Student: The target is an alpha/beta hydrolase from Aliagarivorans: MLESLVLESQLPADSAVICLHGLGAAPQDVAPIAKFLSPGLPNTRFIFPAAPYRRVTANGGYEMRAWYDILRFEPQRELNHQHIEQISQTVRELIVQQRKQGIDKVVLAGFSQGGAIAYQTALSHPELLAGLVVMSSYVPSELSRFDSSKPLPTLIQHGSLDDVVAPALADHAKQHLEALGLQPELELYPISHTIGHQQIKSLERWLEATLGSPSI

The starting design is a 70-residue minibinder: MVEAYTEERNGKLTAIIRTDEYYLEVANIVKVDEDEDNVYFYKRPPGSKRLTSVVQVNKKTGELYYRFPY

The predicted pose of the binder on its target:
Amino acid sequence: MLESLVLESQLPADSAVICLHGLGAAPQDVAPIAKFLSPGLPNTRFIFPAAPYRRVTANGGYEMRAWYDILRFEPQRELNHQHIEQISQTVRELIVQQRKQGIDKVVLAGFSQGGAIAYQTALSHPELLAGLVVMSSYVPSELSRFDSSKPLPTLIQHGSLDDVVAPALADHAKQHLEALGLQPELELYPISHTIGHQQIKSLERWLEATLGSPSI
Amino acid sequence: MVEAYTEERNGKLTAIIRTDEYYLEVANIVKVDEDEDNVYFYKRPPGSKRLTSVVQVNKKTGELYYRFPY
């Protein structure tokens, strides 16, 4: 069970956003963005799970909040896929818990390393989600099976100046999802490894369209 | 109009950011810096001693940026 920070909805919840932070961050680092978003989503609960502490091989073996170990960054990322599978299962359970509480519209969101887990989880279990948001990230593995008959609204956001996660990886993720039969929206912003103002405003509109009242 | 400053709350700094379009509070600020165009609020992510996430606000426009090391 992942420890989580929860920003409860202003009105009875009928939707949730689960937002996964990046490597070495914590729920408190991404939760302020939800306070920007929540006024336009009064029936939406925001949930910020905390990654467990683990040693990260590619970062000198230092212990930090990490969804999965990274074995090396260069020449390309080598990831611990057993960790990814295990964490993805834990995130799936959190989604199921929301649905058991009567919250039928769940968006899974993630930044950087959290975005990779968001991809893995959503593409393995698209029927559990109302949508997927991935910021400044990459698809961690290719899926061998996907039921394209189930819609999965998807927003991919990335900085075109990002020198931590190359923006080409966002284009690659879009192509991968298209090959699976999805139609992701890709937004590029002239920012670095960053969540920026215009990006947040676009995310707000996207979430309102995906989770909000049809009568907007 | 852009107001961006800190208040001490419970012995820790909280950034207060107020513009014509939004109001935002960011807890656990460890350092504030400023140049001609921006105010920078540095945070120390829990469990990280090497890197600080930065909340940056443009003083003229109120545009907001959350910069991350990873």
């Amino acid at each position: 069970m992942l420890e989580s920070l929860v920003l409860e909805s202003q009105l009875p919840a009928d939707s949730a956003v689960i937002c996964l932070h990046g490597l070495g961050a914590a729920p408190q680092d991404v939760a302020p963005i939800a306070k920007f978003l929540s006024p336009g989503l009064p029936n939406t609960r925001f949930i910020f799970p905390a990654a467990p502490y683990r040693r990260v091989t590619a970062n000198g073996g230092y212990e930090m909040r990490a969804w999965y170990d990274i074995l090396r960054f260069e020449p390309q990322r080598e990831l611990n896929h057993q960790h990814i599978e295990q964490i993805s299962q834990t995130v799936r359970e959190l989604i199921v818990q929301q649905r058991k509480q009567g919250i039928d519209k769940v968006v899974l969101a993630g930044f950087s390393q959290g975005g990779a887990i968001a991809y893995q989880t959503a593409l393995s279990h698209p029927e559990l989600l109302a949508g997927l948001v991935v910021m400044s990230s990459y698809v961690p593995s290719e899926l061998s099976r996907f039921d394209s008959s189930k819609p999965l609204p998807t927003l991919i956001q990335h900085g075109s100046l990002d020198d931590v996660v190359a923006p080409a990886l966002a284009d690659h993720a879009k192509q991968h999802l298209e090959a699976l039969g999805l139609q992701p929206e890709l937004e590029l912003y002239p920012i670095s490894h960053t969540i920026g103002h215009q990006q947040i405003k676009s995310l707000e509109r996207w979430l309102e369209a995906t989770l909000g009242s049809p009568s907007i | 109009m852009v107001e961006a400053y800190t208040e001490e709350r419970n012995g820790k700094l909280t950034a207060i950011i107020r513009t014509d379009e939004y109001y935002l509070e960011v807890a656990n600020i460890v350092k504030v810096d400023e140049d001609e165009d921006n105010v920078y609020f540095y945070k120390r992510p829990p469990g990280s001693k090497r890197l600080t996430s930065v909340v940056q606000v443009n003083k003229k426009t109120g545009e907001l940026y959350y910069r991350f090391p990873y």

Where do they meet?

Tutor: The binder's seventh strand makes backbone hydrogen bonds with target I195 and H197, and its tail reaches target loops around L23, S112 and H193. Helical target residues, including D29, P32 and F36, lie alongside. All structures and outcomes here come from computation, not experiment. Each step alters the current lead and is compared with it.

Student: Good or bad for predicted binding: Y70Q?

Tutor: Very bad. Y70, the binder's last residue, rests against target L23, hydrogen-bonds to N59, and bonds through its backbone to S112 and H193. With glutamine, no reliable binding arrangement emerges. It can hydrogen-bond too, but presumably cannot replace the ring's broad surface.

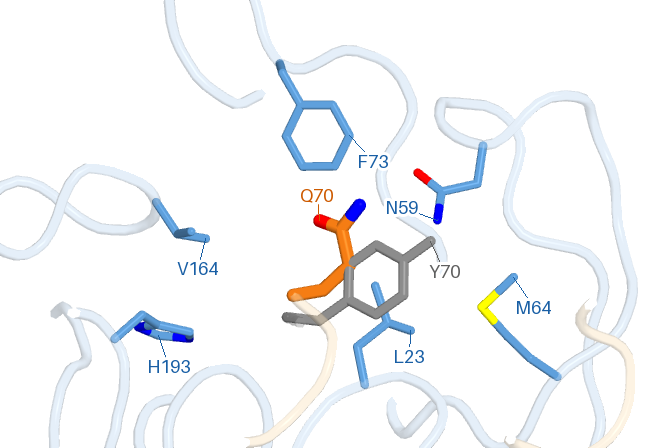
Y70Q near target L23, N59 and H193, with the old side chain gray, the new one orange and target residues blue. Only one of the repeated predictions is pictured each time, with dashes for its possible hydrogen bonds; the description keeps to bonds found in a majority of the models.

Student: True or false: the Y66Q variant is predicted to bind less tightly than the current lead.

Tutor: True, far less tightly. Y66, on the seventh strand, lies against target P32, I33 and I200, while its backbone pairs with I195. The variant has no dependable placement, probably because a polar amide suits that greasy patch poorly.

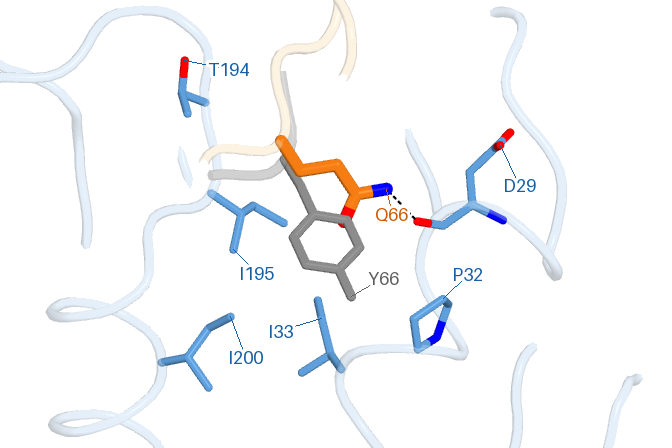
Y66Q beside target P32, I33, I195 and I200.

Student: Suppose someone swaps in Y22A. Would that be an upgrade?

Tutor: No, a large predicted downgrade. This binder loop tyrosine leans on target F36. Alanine leaves just a methyl group, likely too small to cover the phenyl ring, and the modelled complex becomes uncertain.

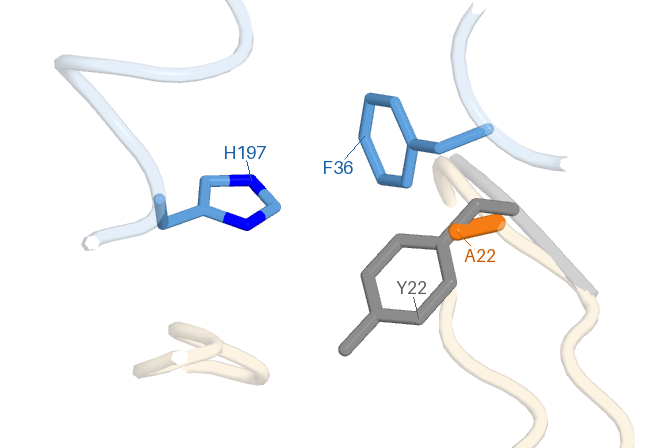
Y22A, laid onto the earlier design's pose, near target F36 and H197.

Student: Is P46N expected to be affinity-enhancing or affinity-reducing?

Tutor: Reducing, probably, though there is some doubt. P46, in a binder loop, only grazes target G24, whereas asparagine gains a hydrogen bond to target Y53. The contacts don't explain a loss; perhaps proline's rigidity helps shape the loop.

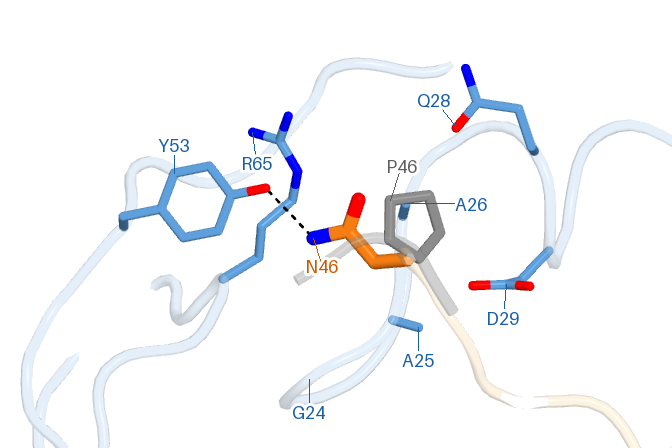
P46N near target G24, A26 and Y53.

Student: Should the Y65A variant keep, gain or lose binding?

Tutor: It is predicted to lose a great deal. Y65, on the seventh strand, spreads across target I191, T194 and G196. Alanine yields no trustworthy complex, which suggests that the strand needs side-chain coverage here as well as backbone pairing.

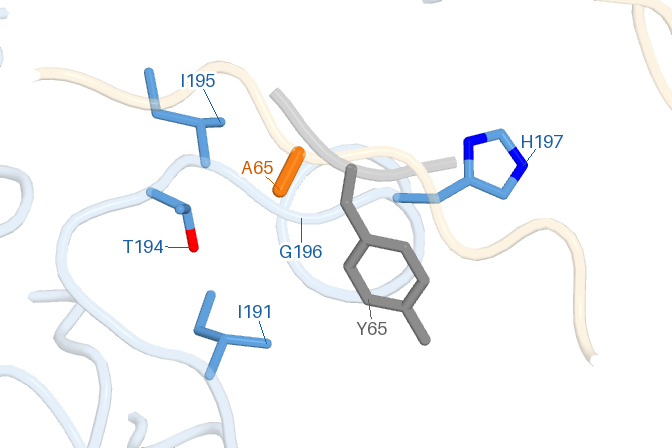
Y65A beside target I191, T194 and G196.

Student: What does Y66R do to the strength of the complex?

Tutor: It weakens it sharply in the prediction. Arginine puts a charge where tyrosine meets target P32, I33 and I200, and no convincing fit results. As with glutamine, the patch seems to reject a strongly polar group.

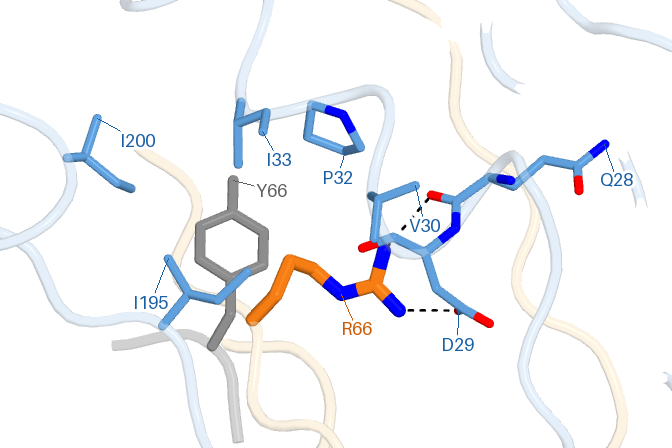
Y66R among target D29, P32, I33 and I200.

Student: Good or bad for predicted binding: R50I?

Tutor: Good. Neither arginine nor isoleucine at this binder loop position touches the target consistently, so contacts offer no explanation. The R50I variant becomes the current lead.

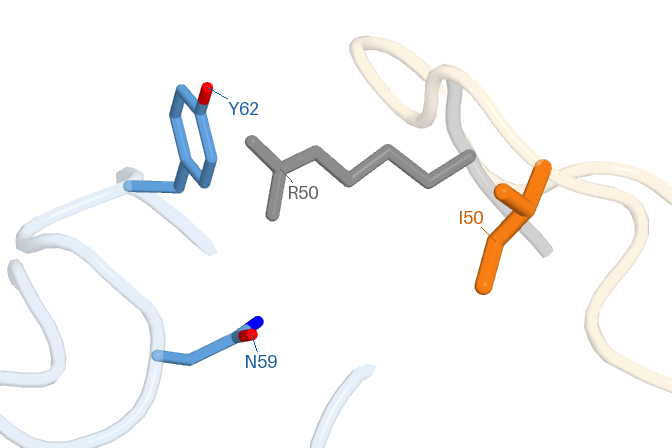
R50I with target N59 and Y62.

Student: True or false: the L64V variant is expected to bind less tightly than the current lead.

Tutor: True, by a wide margin. L64, on the seventh strand, touches target F36 and makes backbone hydrogen bonds with H197. Valine gives no reliable arrangement; being a carbon shorter, it may fall short of F36.

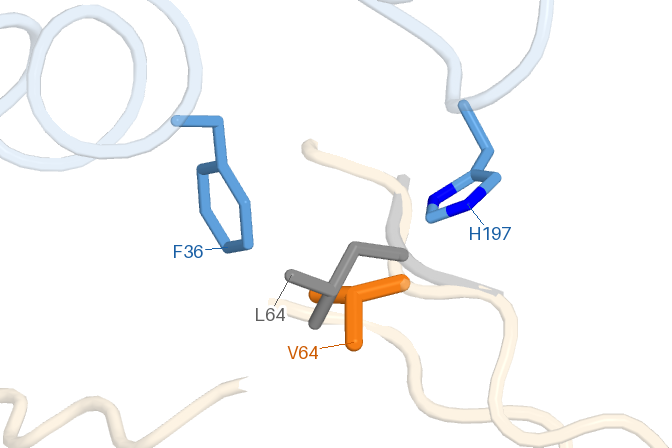
L64V, laid onto the earlier design's pose, near target F36 and H197.

Student: Suppose someone swaps in L64I. Would that be an upgrade?

Tutor: Yes, a predicted upgrade. Isoleucine keeps leucine's contact with target F36 and the backbone bonds to H197, and now also nestles against H197. Since isoleucine and valine both branch next to the backbone, reach is the likelier difference between them. L64I joins R50I in the current lead.

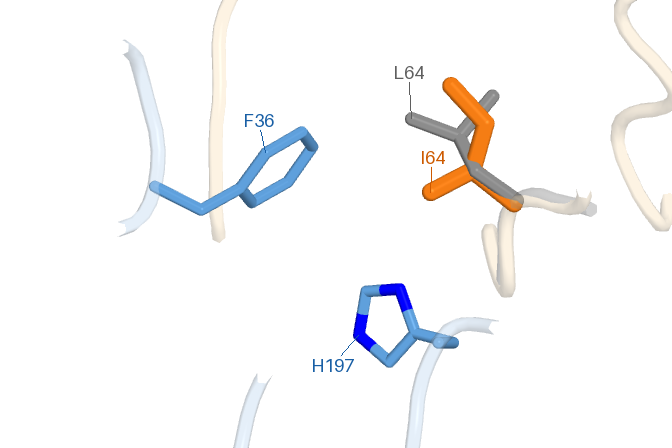
L64I beside target F36 and H197.

Student: Is Y22L expected to be affinity-enhancing or affinity-reducing?

Tutor: Strongly reducing. In the current lead, binder Y22 touches both target F36 and H197, while the leucine variant has no credible placement. Nonpolar bulk seems insufficient; a flat ring may fit these aromatic neighbours better.

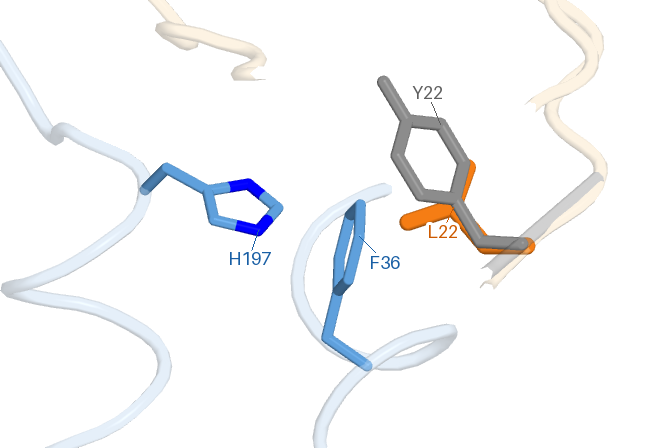
Y22L, laid onto the earlier design's pose, near target F36 and H197.

Student: Should the F68L variant keep, gain or lose binding?

Tutor: Expect a heavy loss. F68, in the binder's tail, sits against target D29, F111 and I195, with its backbone paired to H193. Leucine leaves the complex unresolved, plausibly because it fills less of that space and cannot meet F111 ring to ring.

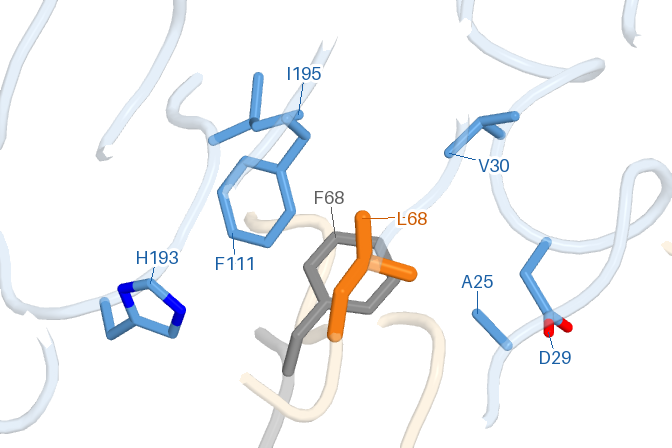
F68L among target D29, F111, H193 and I195.

Student: What does Y70Q do to the strength of the complex, with R50I and L64I in place?

Tutor: It again weakens it greatly in the prediction. Tyrosine here lies against target L23 and N59 and keeps its earlier hydrogen bonds, whereas glutamine still finds no dependable fit. The gains elsewhere apparently cannot make up for the ring.

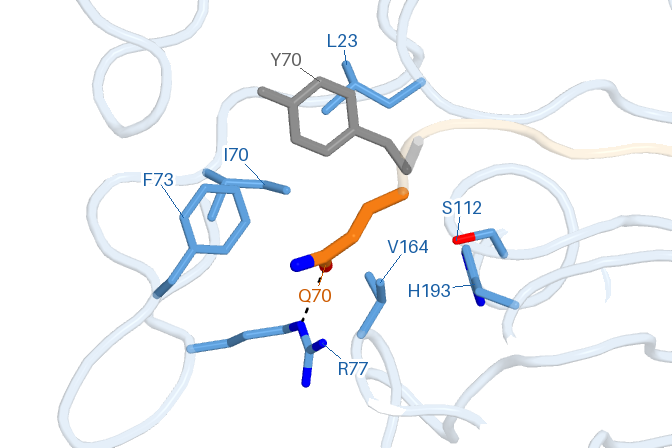
Y70Q near target L23, S112 and H193.

Student: Good or bad for predicted binding: G62K/R67E?

Tutor: Very bad. Both are on the seventh strand, where G62 brushes target H197 and R67 rests on T194. The variant has no well-defined binding position. Lysine could crowd its surroundings, or the charge reversal at 67 could be unfavorable, but this step cannot separate the two.

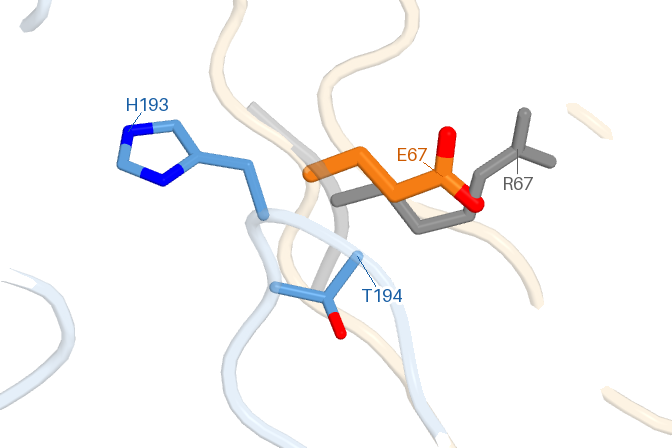
The R67E substitution of G62K/R67E, beside target H193 and T194.

Student: True or false: the R67L variant is predicted to bind less tightly than the current lead.

Tutor: True, it is expected to bind less tightly. Leucine touches target T194 just as arginine does, but binder K43 loses its hydrogen bond to the backbone of target Q28, and binder F68 loses contact with target D29. That hints at a shift in how the binder sits.

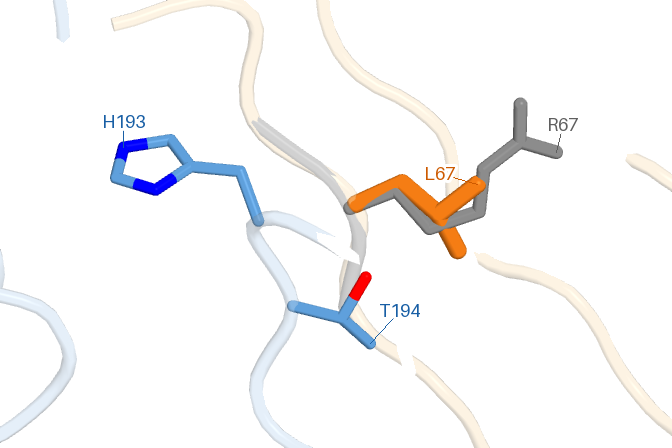
R67L beside target H193 and T194.

Student: Suppose someone swaps in Y22D. Would that be an upgrade?

Tutor: No, a steep predicted downgrade. Short, charged aspartate replaces the ring against target F36 and H197, and no trustworthy complex emerges. Alanine, leucine and aspartate differ widely, yet all lack a ring, which strengthens the case for one here.

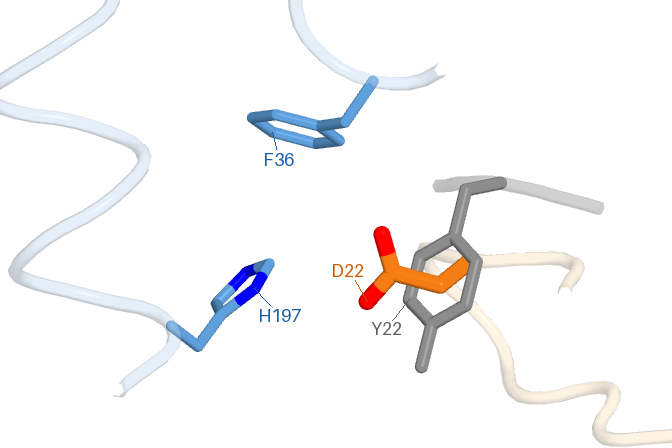
Y22D near target F36 and H197.

Student: Is R9K/Y66L expected to be affinity-enhancing or affinity-reducing?

Tutor: Enhancing, and both substitutions are carried forward. Position 9, on the binder's first strand, has no lasting target contact with either side chain. L66 keeps the backbone pairing with target I195 but lacks tyrosine's close contacts with P32, I33 and I200. The contacts don't explain the gain, and neither substitution can take sole credit. Still, nonpolar leucine is accommodated where glutamine and arginine are not, so position 66 seems to need hydrophobic character more than a ring.

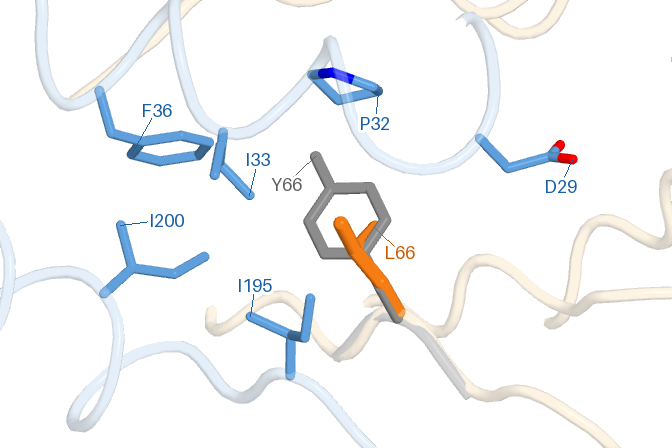
The Y66L substitution of R9K/Y66L, near target P32, I33, I195 and I200.

Student: Which design comes out best overall?

Tutor: The one carrying R9K/R50I/L64I/Y66L. It has a confidently modelled interface and is predicted to bind far better than the start. Its sequence is: MVEAYTEEKNGKLTAIIRTDEYYLEVANIVKVDEDEDNVYFYKRPPGSKILTSVVQVNKKTGEIYLRFPY

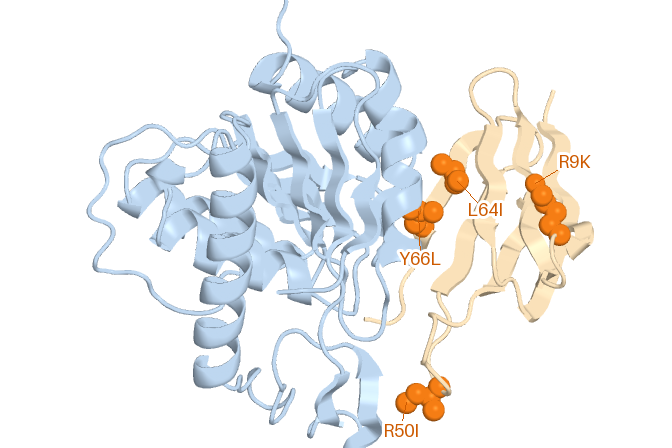
The whole final complex, with the target pale blue, the binder pale orange and side chains that differ from the start as orange spheres.

Student: So what does this target want from a binder?

Tutor: The predictions favor a strand and tail whose backbone at 64, 66 and 68 pairs with target H197, I195 and H193. They favor rings at binder Y22 against target F36 and H197, at Y65 across I191, T194 and G196, at F68 against F111 and I195, and at Y70 against L23 and N59. Position 64 does best with isoleucine, and 66 suits a largely nonpolar side chain, with leucine in the best design. Arginine is preferred at 67, and probably proline at 46. Isoleucine at 50 is favored too, for no evident reason.

They disfavor trading those four rings for smaller side chains, shortening 64 to valine, putting glutamine or arginine at 66, and combining lysine at 62 with glutamate at 67.